Recognition of a Bacillota 8-oxo-dGTP diphosphatase by a minibinder

The target was an 8-oxo-dGTP diphosphatase from Bacillota, an enzyme of the kind that clears oxidized guanine nucleotides before they can enter DNA. The site lay mostly on strands and neighboring loops, which presented a mixture of nonpolar, polar and charged side chains.

Target sequence: MSKSEKAVFTNMCMIYDDNGKILVQNRLNPNWAGVTFPGGHVNKDESFSYSVIREVYEETGLTIKSPELCGIKQFQNMEDERYIVLLYKTKKFEGELQSSQEGNVFWIQRKDLFNYNLANDFEKMLEVFESENISELYYHKEEETLQSKLL

Starting sequence of the 66-residue minibinder: DEEFKAYRREVVDRFNRGEMDEEELKDLLRDFLRDELGYSDKDIRLIVNYLVQLIKYHFGFREERR

A model of the two together, with the target as the first chain:
Amino acid sequence: MSKSEKAVFTNMCMIYDDNGKILVQNRLNPNWAGVTFPGGHVNKDESFSYSVIREVYEETGLTIKSPELCGIKQFQNMEDERYIVLLYKTKKFEGELQSSQEGNVFWIQRKDLFNYNLANDFEKMLEVFESENISELYYHKEEETLQSKLL
Amino acid sequence: DEEFKAYRREVVDRFNRGEMDEEELKDLLRDFLRDELGYSDKDIRLIVNYLVQLIKYHFGFREERR
């Protein structure tokens, strides 16, 4: 078997402050209704860090600094590619919020997050963002169903 | 099966663009597996349920950048 495989790299960033606020995005696509964090695809020939900084700027207007990679979400997608979501967090940001065509962005208190309709599997992803001893959300096929592990 | 993979890609792309809902996606996939490929009802249920789970955890976070 080849030691290489096709892969898709994406990112997502939890932006937070010392006052218990987090920045969320409410996506416009009705098939993925719900609150999530901003993010996007990694372009060819850019670093992972630059990619998440660029995506946050494009979607929120904020310039983040020192994004910390806290873990990944990964699985084999329908095209048998390894799909990787690089999960970043940071409390270093500048600028003024501007929503994009992908959805409105706004600050909320972290304690209020579960009052919102959350995007699919977002609750499991929060474990990776917020737990120091969990670095991976892994989905895999087991007995014809999709199973998950927090590792 | 290359025929199903090609059809699936087209239908899922339409779903990602918001051109159909989840129930319509399921119906299209079931019909193709049954009518074009002759799968049993049991196999169709397993395949479609798995794909819908994967779509919901995979495609809900991305719009292709323009």

All structures and outcomes described here were predicted by computation, and none was measured in an experiment. The starting binder met the target chiefly through its first helix, its third helix and the loop after that helix. Each mutant was made from the reference, meaning the best design up to that point, and compared with it.

At first pass, N16->W in the binder's first helix was predicted to hurt binding. Asparagine had made a backbone hydrogen bond to target N29 and rested against target W32. The mutant could not be placed on the target reliably, so crowding by the larger ring was only a possible explanation. The starting design remained the reference.

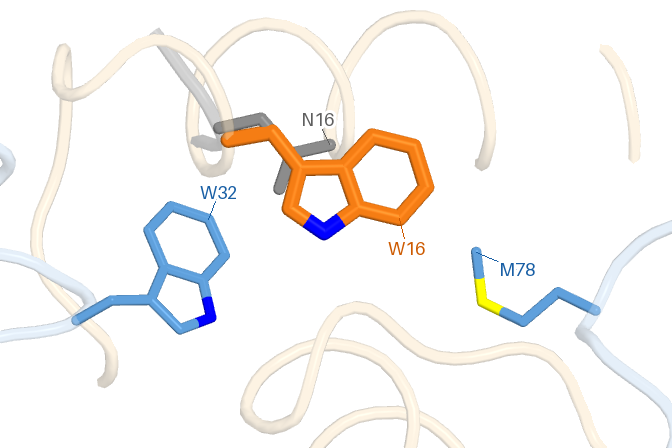
N16->W laid onto the earlier design's pose near target W32 and M78, with the old side chain gray, the new one orange and target residues blue. Each close-up shows one of several predicted models, with close polar atoms joined by dashes; the text counts only contacts that most of the models share.

For F59->E, in the loop after the binder's third helix, the direction of predicted binding was upward. Phenylalanine had leaned on target W32. Glutamate instead formed salt bridges with target R27 and K73, made backbone hydrogen bonds to target R27 and Y83, and lay against target M12, V85 and M125. Binder Y57, F61 and R62 also gained contacts, while binder V12 lost target M78. Pairing the carboxylate with basic side chains probably outweighed the nearby like charge of target D121. This mutant became the reference.

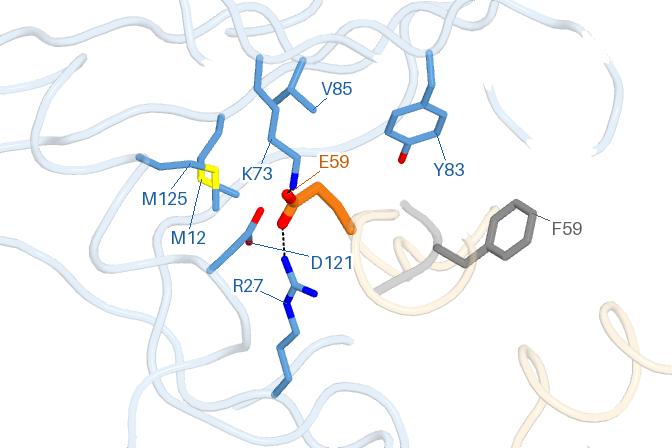
F59->E, with the old binder laid onto the new pose, among target M12, R27, K73, Y83, V85, D121 and M125.

The R9->H mutant looked, as modelled, like a worse binder than the reference. Arginine had reached from the first helix to form a salt bridge with target E79, which histidine only grazed. Being shorter and mostly uncharged, histidine was presumably a poor partner for that carboxylate. Arginine was kept.

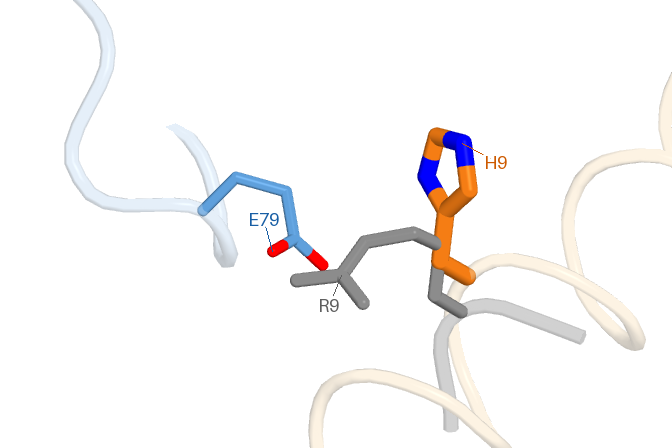
R9->H beside target E79.

M20->I, in the loop after the binder's first helix, seemed to help predicted binding. Both residues made the same backbone hydrogen bond to target N31, so the contacts did not explain the gain. The mutation joined F59->E in the reference.

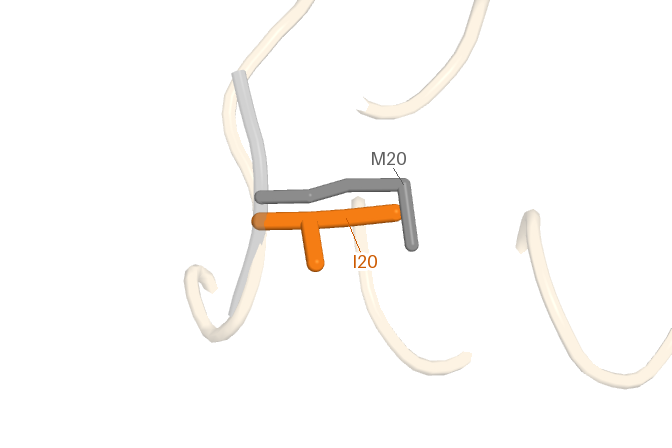
M20->I, with no target residue close enough to be drawn.

With F15->M in the binder's first helix, predicted binding moved steeply downward. Methionine preserved the backbone hydrogen bond and packing with target N31, but lacked phenylalanine's contact with target W32. Contacts around target N77 and M78 shifted as well. A flexible chain probably could not replace the fit of one aromatic ring against another, and the mutation was dropped.

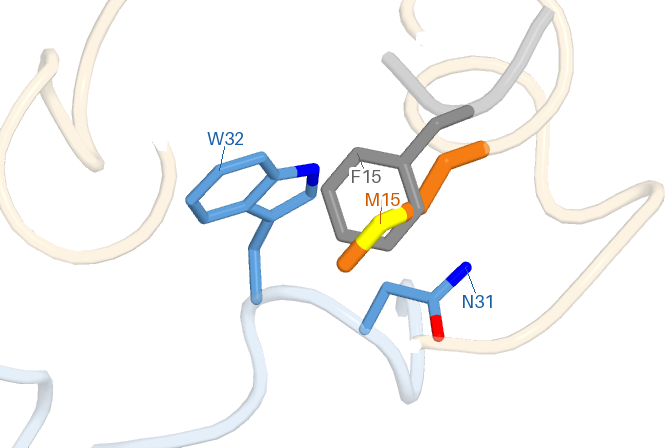
F15->M beside target N31 and W32.

The F61->L mutant, altered in the binder's terminal loop, was predicted to bind less well than the reference. Phenylalanine had covered target T10, R27, G39 and G40, whereas leucine touched target T10, G40 and H41. Binder E59 also lost its backbone hydrogen bond to target R27. Glycines leave the backbone accessible, and a flat ring may have suited that surface better than a branched chain. Phenylalanine stayed.

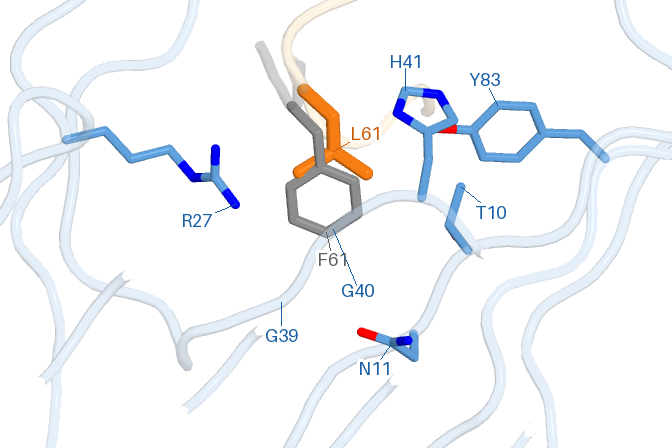
F61->L among target T10, N11, R27, G39, G40, H41 and Y83.

Back in the binder's first helix, F15->V appeared to hurt predicted binding severely. Phenylalanine had lain against target N31 and W32, but no dependable arrangement of the complex emerged with valine. Together with the methionine result, this suggested that the position needed the size or shape of a ring as well as nonpolar character. The reference was unchanged.

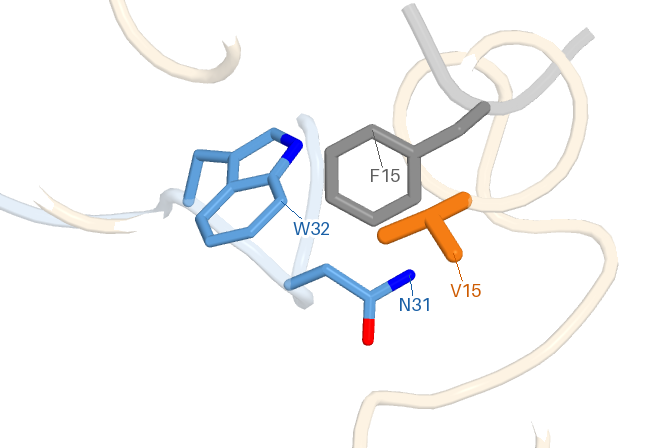
F15->V near target N31 and W32.

For F61->M in the binder's terminal loop, computed binding went down. Methionine still lay over target G39 and G40 but gave up the ring's contacts with target T10 and R27. Nearby, binder E59 lost its packing with target M12 and its backbone hydrogen bond to target Y83. The narrower side chain may have supported the loop less well, and it was not adopted.

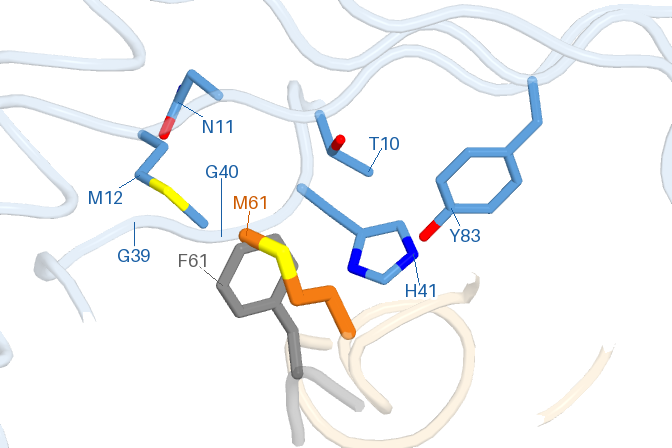
F61->M among target T10, N11, M12, G39, G40, H41 and Y83.

The E59->W mutant, in the same binder loop, looked weaker than the reference in predicted binding. Of glutamate's contacts, tryptophan retained only target M12, forfeiting the salt bridges to target R27 and K73 and the backbone hydrogen bonds. Both aromatic residues tried here had fared worse than glutamate, which pointed to charge pairing as more valuable than bulk. Glutamate was retained.

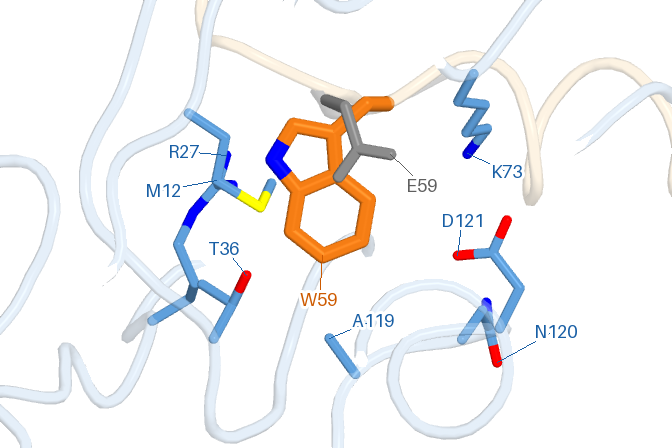
E59->W among target M12, R27, T36, K73, A119, N120 and D121.

One position along the binder, G60->D seemed to impair modelled binding. Glycine had scarcely met target R27, W32 and E102. Aspartate pressed against target R27 and W32 without forming a salt bridge, and binder E59 lost its backbone hydrogen bond to target R27. The added side chain may have disturbed its neighbor's placement, and glycine stayed.

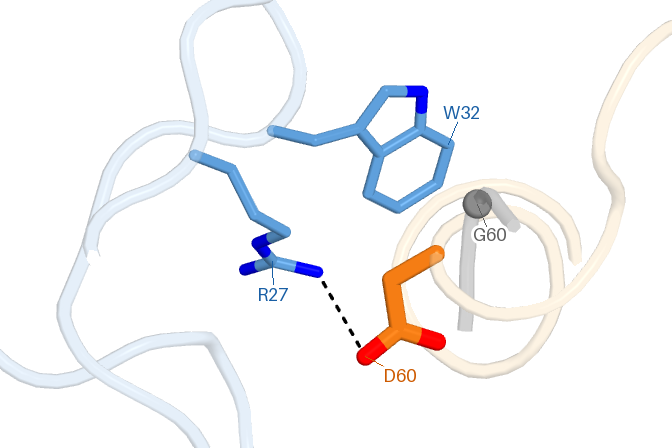
G60->D beside target R27 and W32.

With R62->E, further along the binder's terminal loop, the predicted direction of binding was downward. Arginine had hydrogen bonded to target Q101 and lain against target Q101 and E102, while glutamate merely brushed target H41. A shorter, negative side chain was plausibly ill suited to the surroundings of the acidic target E102. The mutation was set aside.

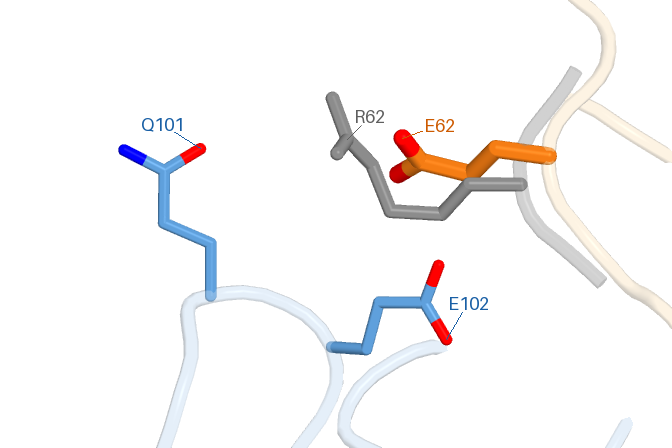
R62->E near target Q101 and E102.

The F61->S mutant was expected to be a poorer binder than the reference. Serine left the target patch of T10, R27, G39 and G40 and met target N29 and W32 instead. In the same loop, binder E59 lost contacts and binder R62 came near the like charge of target R27. With leucine, methionine and serine all falling short, phenylalanine seemed to anchor the loop, and it was kept.

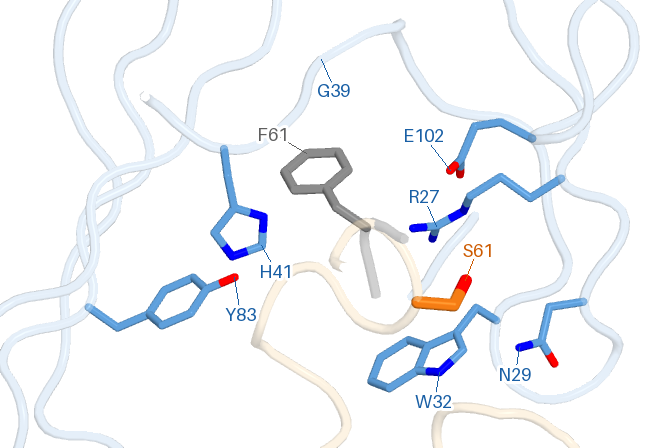
F61->S among target R27, N29, W32, G39, H41, Y83 and E102.

G60->S, also in that binder loop, appeared to hurt computed binding. Like glycine, serine made only glancing contact with target R27. However, binder E59 again lost its backbone hydrogen bond to that residue, along with its packing against target M12. Since aspartate had cost the same bond, the loop probably depended on glycine's small size or backbone freedom. The reference stood.

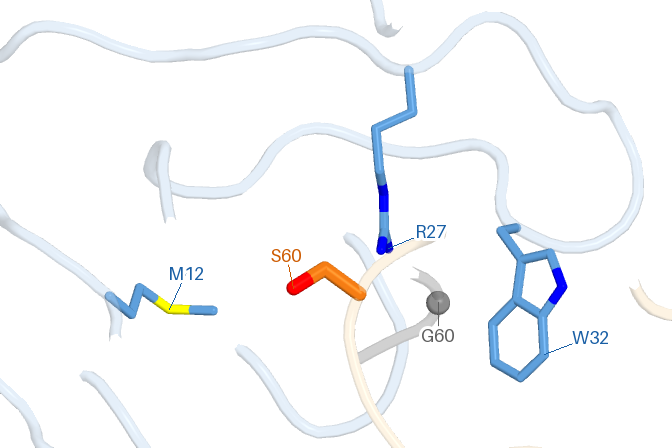
G60->S near target M12, R27 and W32.

For Y57->I, at the end of the binder's third helix, predicted binding moved upward. Isoleucine kept the backbone hydrogen bond to target K73 and the packing with target F75, Y139 and L146, but shed tyrosine's contact with target D121. Elsewhere, binder Y50 gained target T145, while binder L51 and L54 lost target M78 and L146, respectively. A compact hydrocarbon may have fitted this largely nonpolar patch better, although the contacts did not settle the matter. This mutant became the reference.

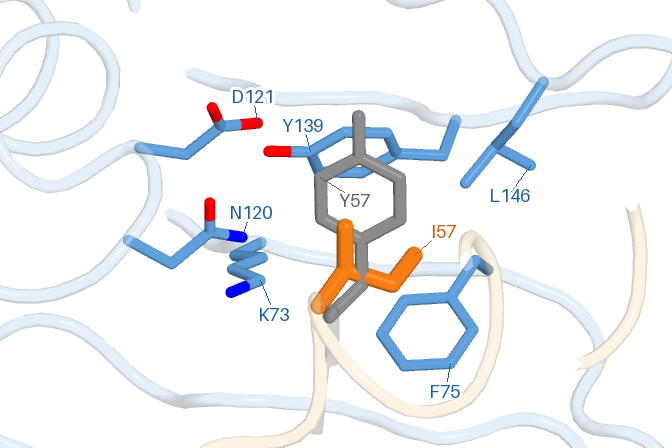
Y57->I among target K73, F75, N120, D121, Y139 and L146.

The Q53->M mutant, in the binder's third helix, was predicted to bind neither better nor worse than the reference. Glutamine had touched target L146 and hydrogen bonded to its backbone. Methionine lost that bond but lay against both target T145 and L146, perhaps an even exchange. Glutamine remained.

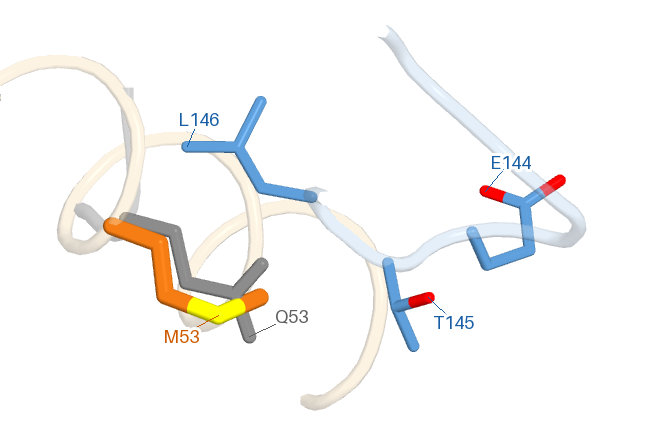
Q53->M beside target E144, T145 and L146.

D21->P, in the loop after the binder's first helix, seemed neutral for predicted binding. Aspartate and proline both hardly reached target N31, which probably left little at the interface to gain or lose. The mutation was not carried forward.

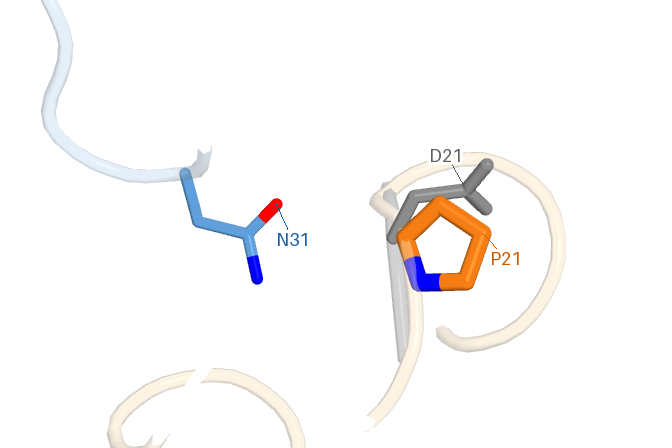
D21->P near target N31.

The best design overall combined F59->E, M20->I and Y57->I. It was predicted to bind far better than the starting design, and its interface was modelled with confidence.

Final sequence: DEEFKAYRREVVDRFNRGEIDEEELKDLLRDFLRDELGYSDKDIRLIVNYLVQLIKIHEGFREERR

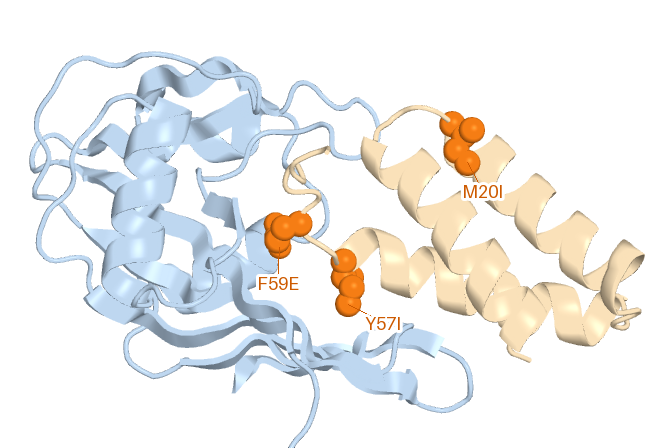
The whole final complex, with the target pale blue, the binder pale orange and the side chains that differ from the start shown as orange spheres.

Against this target, the predictions favored a terminal loop matched in both charge and shape. Binder E59 paired with target R27 and K73, binder F61 spread its ring over target T10, R27, G39 and G40, and binder R62 reached target Q101 and E102, with glycine preferred at binder position 60. In the first helix, they favored phenylalanine at 15 against target W32, arginine at 9 opposite target E79, and asparagine over tryptophan at 16. Isoleucine was preferred at binder position 57, against target F75, Y139 and L146, and at binder position 20 for no evident structural reason. Binder positions 21 and 53 each tolerated the one substitution tried.

The predictions weighed most heavily against exchanging the ring of binder F15 for a smaller nonaromatic side chain. They also disfavored a binder with an aromatic residue at 59, a side chain at 60, a nonaromatic residue at 61, histidine at 9 or a reversed charge at 62.